# A minibinder against AcmA, mutation by mutation

The target is AcmA, the aklanonic acid methyl ester cyclase of *Streptomyces galilaeus*. The site spans strands rich in arginine, histidine and tryptophan, together with nearby helices and loops.

Target sequence: MSEQIAAVRRMVEAYNTGKTDDVADYIHPEYMNPGTLEFTSLRGPELFAINVAWVKKTFSEEARLEEVGIEERADWVRARLVLYGRHVGEMVGMAPTGRLFSGEQIHLLHFVDGKIHHHRDWPDYQGTYRQLGEPWPETEHRRP

Starting binder, 84 residues: SMKDLSRKEKIFLVKDLLPGDVVDKAIDNVVDKVEGMGLSDKEKDKKADELFDQIEDKMIKLIENHDDIDDITTEELLKAIEKV

The predicted pose of the binder on its target:
Amino acid sequence: MSEQIAAVRRMVEAYNTGKTDDVADYIHPEYMNPGTLEFTSLRGPELFAINVAWVKKTFSEEARLEEVGIEERADWVRARLVLYGRHVGEMVGMAPTGRLFSGEQIHLLHFVDGKIHHHRDWPDYQGTYRQLGEPWPETEHRRP
Amino acid sequence: SMKDLSRKEKIFLVKDLLPGDVVDKAIDNVVDKVEGMGLSDKEKDKKADELFDQIEDKMIKLIENHDDIDDITTEELLKAIEKV
Repeated sequence: MSEQIAAVRRMVEAYNTGKTDDVADYIHPEYMNPGTLEFTSLRGPELFAINVAWVKKTFSEEARLEEVGIEERADWVRARLVLYGRHVGEMVGMAPTGRLFSGEQIHLLHFVDGKIHHHRDWPDYQGTYRQLGEPWPETEHRRP
Repeated sequence: SMKDLSRKEKIFLVKDLLPGDVVDKAIDNVVDKVEGMGLSDKEKDKKADELFDQIEDKMIKLIENHDDIDDITTEELLKAIEKV
């Protein structure tokens, strides 16, 4: 098994267990998610741990990512995951609904010095909002 | 309407606007381009950041230019990705 694929699977396990004590083994000191730049200047294992905690806070301690597929090209890994959770925390203007949901996600990870250095993700937010029973702010304009 | 959305709401809608197939194509295009440029690992990250930012900006403009998100075609989405 590729060391890069193994690192991404350790990342997924950290999300599932909520345990981030050893993430510096596979998370680069300058790890970042470009989508969070306007919200934080944090980098590395500390940023990663905050993101893990946010998932648990928002989607419950039982929140879980399941691997659907994983592909490697050079120092890039693309992971297809499904997030399962219960909506228990505030999510981008949506108060907690208490509902169970599942959502597909695509993650792209780039490695530097054998560790996850850049992390991008594309969750299915509209599908998530539908399962939660709340309109996405724009989706009311899309409904017949 | 689209003009009533905050910037944060538009960013979330951009991610929702991209079906998995469109996201996969965007990833393929960016990674192919970056890997073809002979860059160091850190230069690859910087260039990929620039290219994904360009995609996001184009998607925000698509959202802003339509009264109804359902009017945005797959062809428009793919065209925006191919120009990155």

All structures and binding effects described here are computed, not measured. Each trial is compared with the incumbent, the best design so far. Mutated residues belong to the binder, and their contact partners to the target.

## The strands and their flanks

What does p.Asp24Phe/p.Asp45Leu do? Asp24 forms salt bridges with target Arg78 and Arg80, while Asp45 hydrogen-bonds to His110 and His117. Predicted affinity falls slightly, so the start remains the incumbent. Phe24 lies against both arginines and Ile106, Leu45 meets His110 and His118, and the binder shifts. Nonpolar contact may not repay the lost polar bonds.

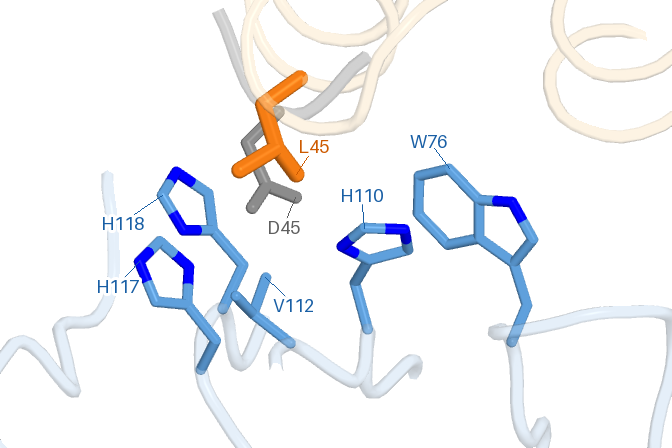
Binder p.Asp45Leu near target His110, His117 and His118, with the old side chain gray, the new one orange and target residues blue. These views use one predicted model apiece and draw its polar contacts as dashes; some don't hold up in repeat predictions, and the text doesn't count them.

How does p.Asp16Leu/p.Asp41Ser fare? Asp16 touches target Tyr125 and bonds to the Gln126 backbone, close to Asp124; Asp41 touches Val112, close to Asp75. Predicted binding is improved, and this becomes the incumbent. Leu16 nestles against Tyr125, Trp136 and Pro137, and Ser41 hydrogen-bonds to Asp75. Relief of repulsion between acids and added hydrophobic contact could both contribute.

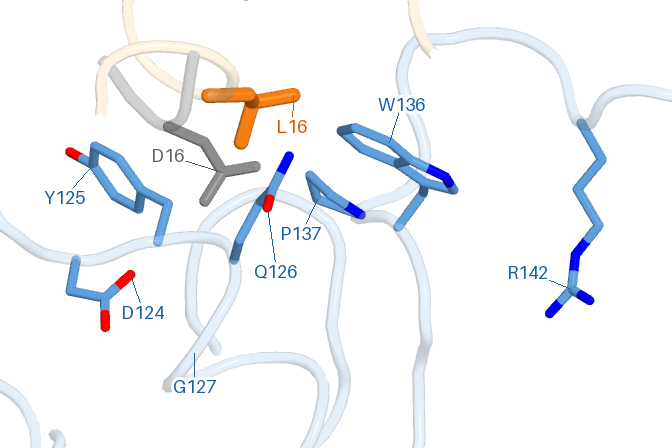
Binder p.Asp16Leu with target Asp124, Tyr125, Gln126, Trp136 and Pro137.

What follows from p.Asp24Asn/p.Asp68Ser? Asp24 pairs with target Arg78 and Arg80, while loop residue Asp68 has no lasting partner. Predicted binding is essentially unchanged, and the incumbent stays. Asn24 hydrogen-bonds to Arg78, perhaps compensating for the salt bridges.

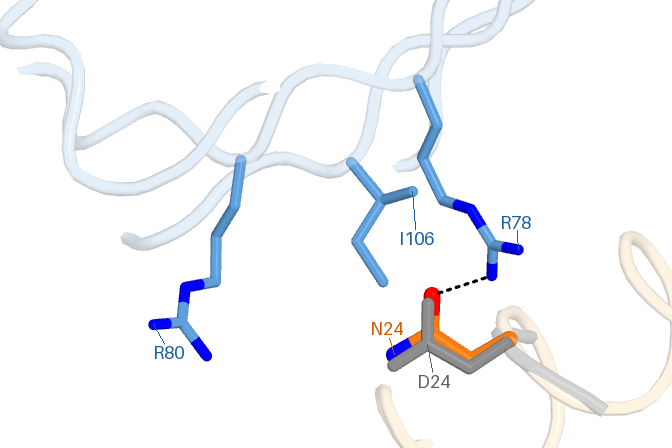
Binder p.Asp24Asn with target Arg78, Arg80 and Ile106.

How does p.Lys15Met/p.Val23Ala/p.Leu78Phe compare? Lys15 touches target Tyr125, Val23 touches Ile106 and Trp122, and binder Leu78 lies outside the interface. The variant scores about level with the incumbent and is set aside. Met15 retains Tyr125 and Ala23 retains Trp122, suggesting that the Ile106 contact is dispensable.

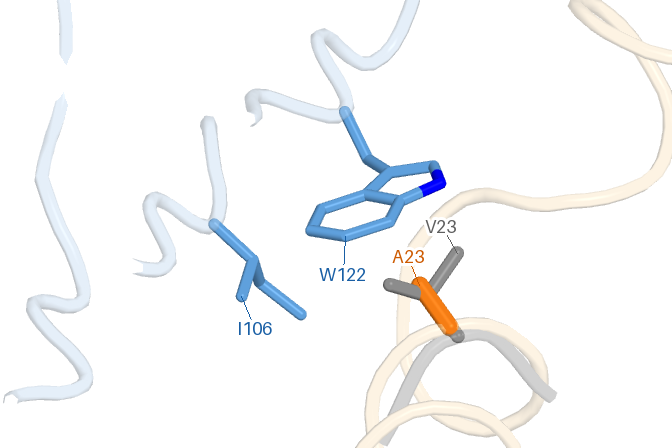
Binder p.Val23Ala beside target Ile106 and Trp122.

What comes of p.Val31Leu/p.Asp45Glu/p.Ala48Leu? Val31 rests on target Arg73 and Trp76, Asp45 bonds to His110 and His117, and Ala48 grazes Trp76 and Arg120. The predicted effect is neutral, so none is kept. Leu31 also reaches Leu108, Glu45 preserves both bonds, and Leu48 leans on Trp76. This patch seems to accept extra bulk without rewarding it.

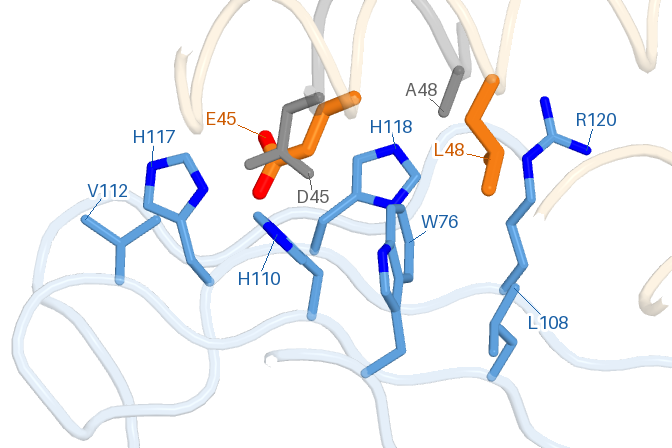
Binder p.Asp45Glu/p.Ala48Leu with target Trp76, His110, His117 and Arg120.

What happens with p.Asp24Asn/p.Ile27Gln/p.Asp49Trp? Asp24 bridges target Arg78 and Arg80; Ile27 sits against Arg78, Leu108 and Trp122; Asp49 touches Pro34 and pairs with Arg120. Predicted affinity falls, and the incumbent holds. Asn24 and Gln27 bond to Arg78, while Trp49 meets Met32, Pro34, Leu37 and His118. Since Asn24 is tolerated earlier, the likelier costs are polarity at position 27 and the lost Arg120 salt bridge.

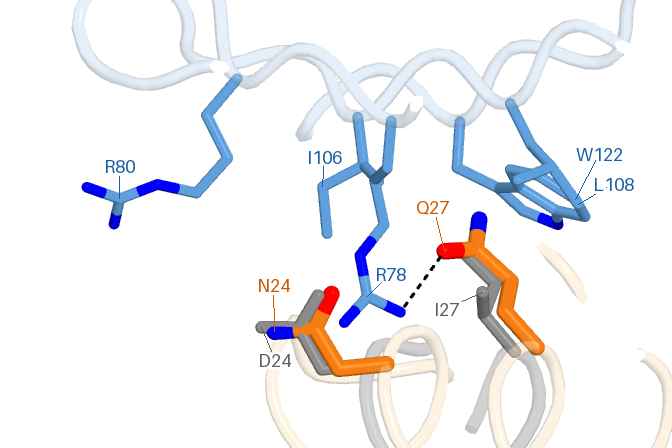
Binder p.Asp24Asn/p.Ile27Gln with target Arg78, Leu108 and Trp122.

## Around target Arg73, Val112 and Tyr125

Where does p.Val31Leu/p.Lys42Asp rank? Val31 contacts target Arg73 and Trp76, and Lys42 contacts Val112. Predicted binding is about the same, and neither is adopted. Leu31 keeps both partners while Asp42 only brushes Val112, a contact that probably matters little.

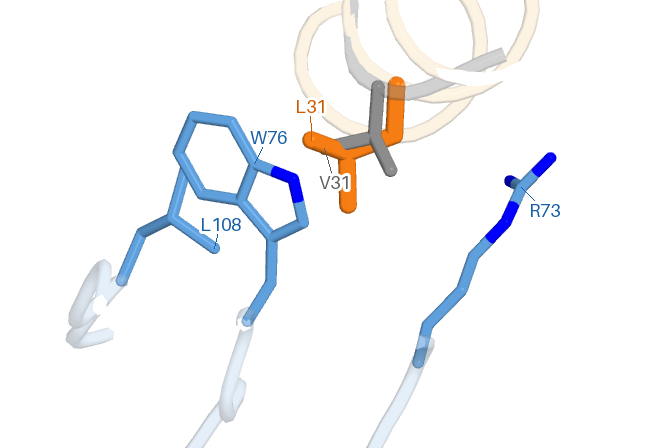
Binder p.Val31Leu with target Arg73, Trp76 and Leu108.

What is the effect of p.Lys15Met/p.Asp68Ser? Lys15, in the first helix, lies against target Tyr125; Asp68 has no regular partner. The pair scores slightly below the incumbent and is dropped. Met15 now touches Pro123 instead, and binder Leu16 loses Trp136 and Pro137. Neutral trials share those Leu16 losses, so the cause is unclear.

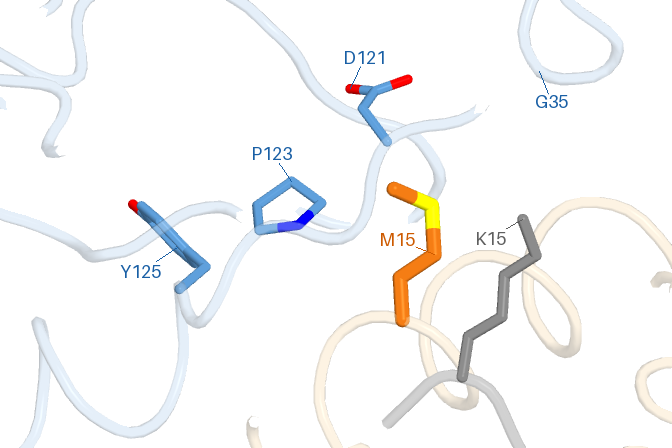
Binder p.Lys15Met near target Pro123 and Tyr125.

What does p.Val31Leu/p.Ser41Asp/p.His66Ser bring? Val31 touches target Arg73 and Trp76, Ser41 bonds to Asp75, and His66 makes no sustained contact. Predicted affinity holds steady, leaving the incumbent in place. Leu31 adds Leu108, and Asp41 again puts an acid beside Asp75. This tolerance hints that Leu16 matters more than Ser41 in their joint gain, though neither is tested alone.

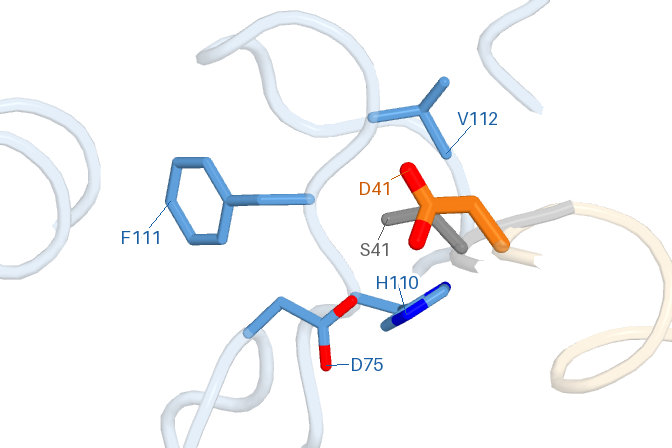
Binder p.Ser41Asp near target Asp75 and Val112.

How about p.Asp32Gln/p.Asp68Glu? Asp32 forms a salt bridge with target Arg73, while Asp68 is unengaged. Predicted binding is effectively unchanged, and the incumbent stays. Gln32 hydrogen-bonds to Arg73, apparently an adequate substitute, and Glu68 finds no partner.

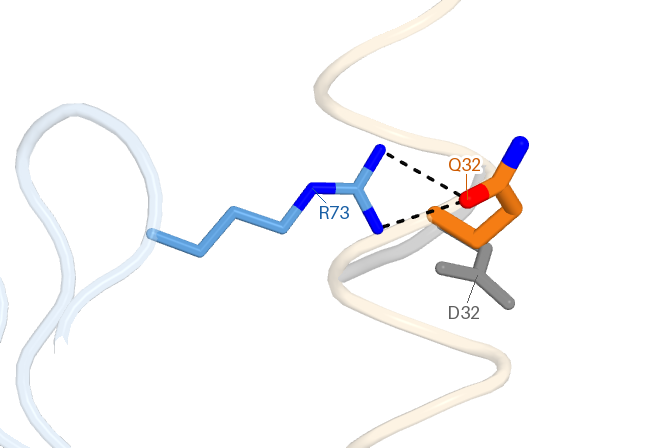
Binder p.Asp32Gln beside target Arg73.

## Target Trp122 and the binder's loops

What results from p.Val23Ala/p.Asp24Asn/p.Asn65Glu/p.Asp68Ser? Val23 touches target Ile106 and Trp122, Asp24 pairs with Arg78 and Arg80, and the other two lack stable contacts. Predicted affinity rises, and all four enter the incumbent. Ala23 keeps Trp122 and Asn24 bonds to Arg78. Elsewhere, binder Phe12 gains Trp136 and binder Leu18 gains Trp122, perhaps reflecting a closer fit. Only Glu65 is previously untried, but the gain could depend on the combination.

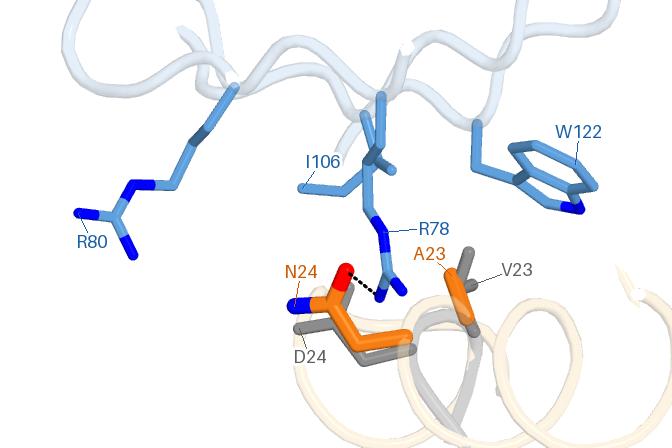
Binder p.Val23Ala/p.Asp24Asn with target Arg78, Arg80, Ile106 and Trp122.

How does p.Met2Ser/p.Lys44Thr/p.Asp67Asn perform? Lys44 touches target His110 and forms a salt bridge with Asp75; the two loop residues have no steady partners. The predicted effect is slightly negative, so none is kept. Thr44 meets Trp76 and His110, Ser2 skims Arg142, and Asn67 makes backbone bonds with His141 and Arg142. These may fall short of replacing the salt bridge.

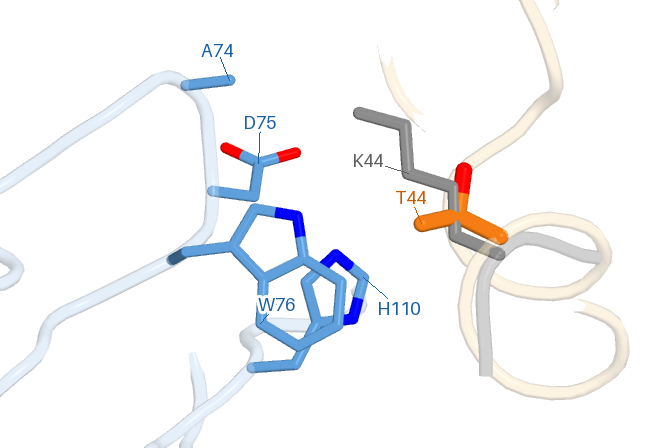
Binder p.Lys44Thr with target Asp75, Trp76 and His110.

## The aromatic contacts

What does p.Ser1His/p.Phe12Leu/p.Lys15Phe do? Ser1 has no lasting contact, Phe12 lies on target Trp136, and Lys15 on Tyr125. Predicted binding is reduced, and the incumbent stands. His1 stays free and Phe15 keeps Tyr125, but Leu12 merely grazes Arg143. Losing the aromatic pairing with Trp136 is a plausible cause, though it is not isolated.

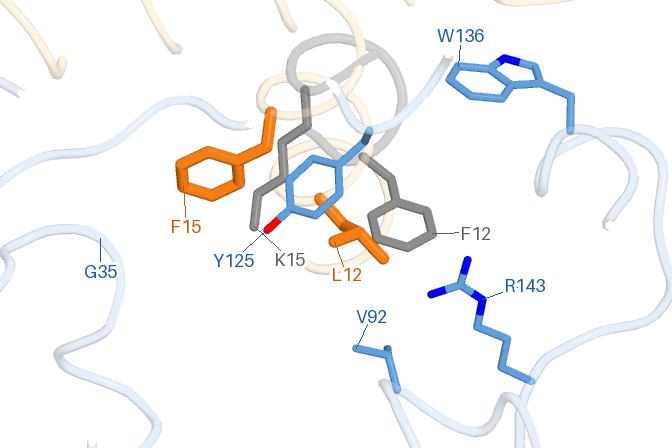
Binder p.Phe12Leu/p.Lys15Phe with target Tyr125, Trp136 and Arg143.

Where does p.Val34Lys/p.Phe52Glu/p.Ser68Trp land? Val34 touches target Trp76, Phe52 fits against Leu108, Arg120 and Trp122, and Ser68 is unengaged. The variant scores far below the incumbent and is discarded. Its placement is too uncertain to assign new contacts. Putting charges at two hydrophobic contact positions may be responsible, though Trp68 could contribute.

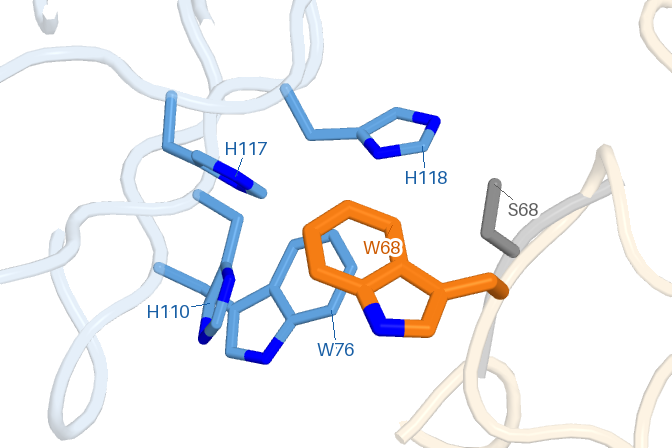
Binder p.Ser68Trp, with the old binder overlaid on the new pose, near target Trp76, His110, His117 and His118.

What follows from p.Ile27Asp/p.Asp28Asn/p.Lys42Val/p.Asp70Met? Ile27 contacts target Arg78, Leu108 and Trp122, Asp28 pairs with Arg78, Lys42 brushes Val112, and Asp70 has no regular partner. Predicted affinity falls sharply, and the incumbent remains. Asp27 touches Leu108 and hydrogen-bonds to Trp122, Asn28 hydrogen-bonds to Arg78, and Val42 and Met70 add no contacts. Burying a charge at position 27 while giving up a salt bridge is probably costly.

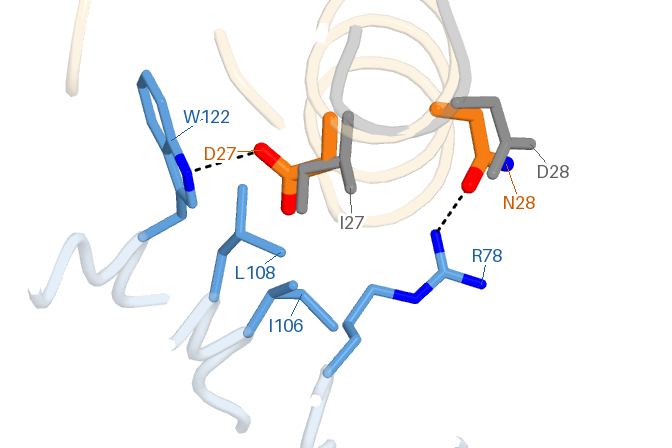
Binder p.Ile27Asp/p.Asp28Asn with target Arg78, Leu108 and Trp122.

How does p.Ile11Val/p.Lys15Met/p.Pro19Ala fare? Only Lys15 has a consistent partner, target Tyr125. The predicted effect is slightly positive, and all three are carried forward. Met15 keeps Tyr125, Ala19 skims Pro123 and Asp124, Val11 stays unengaged, and binder Leu16 gains Tyr129. That extra packing may help, but Met15 also appears in neutral and slightly poorer variants, so it earns no individual credit.

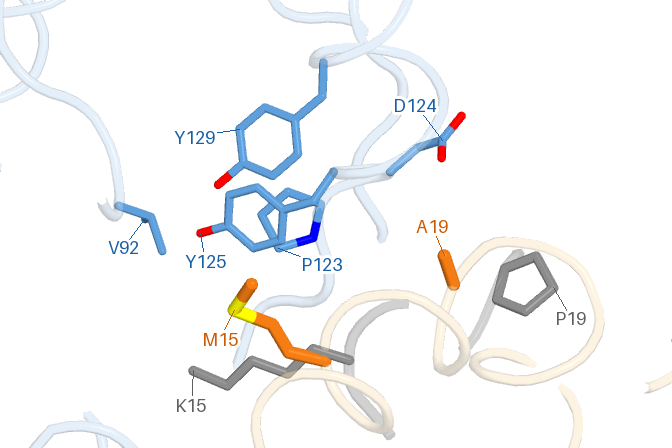
Binder p.Lys15Met/p.Pro19Ala with target Pro123, Asp124, Tyr125 and Tyr129.

## The whole interface

The best design carries p.Ile11Val/p.Lys15Met/p.Asp16Leu/p.Pro19Ala/p.Val23Ala/p.Asp24Asn/p.Asp41Ser/p.Asn65Glu/p.Asp68Ser. It scores far above the start, and its interface is predicted with confidence.

Final sequence: SMKDLSRKEKVFLVMLLLAGDVANKAIDNVVDKVEGMGLSSKEKDKKADELFDQIEDKMIKLIEEHDSIDDITTEELLKAIEKV

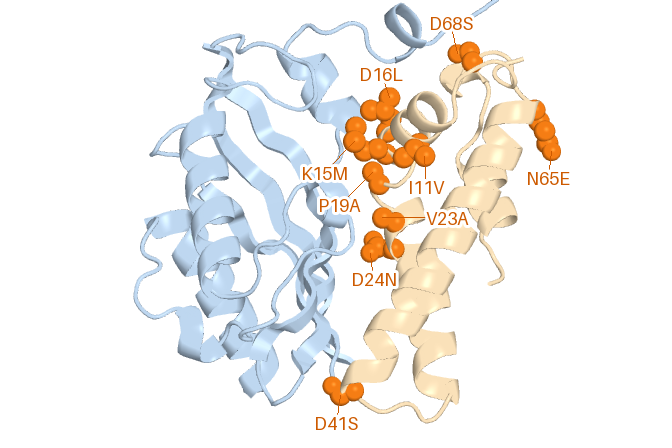
The final complex, with the target pale blue, the binder pale orange and side chains that differ from the start as orange spheres.

The predictions favor a hydrophobic center, with binder Ile27 and Phe52 against target Leu108 and Trp122, and binder Val31 and Val34 on target Trp76. On the flank, they favor an aromatic ring at binder position 12 and leucine at 16, both against target Trp136.

Polar partners surround this center: binder Asp28, Lys44 and Asp49 pair with target Arg78, Asp75 and Arg120, respectively, and an acid at 45 bonds to target His110 and His117. Neutral amides appear sufficient at binder positions 24 and 32, and alanine at 23.

Because every trial combines mutations, these preferences are inferences. The predictions argue most strongly against charges at binder positions 27, 34 and 52, and more mildly against trading salt bridges and hydrogen bonds for nonpolar bulk.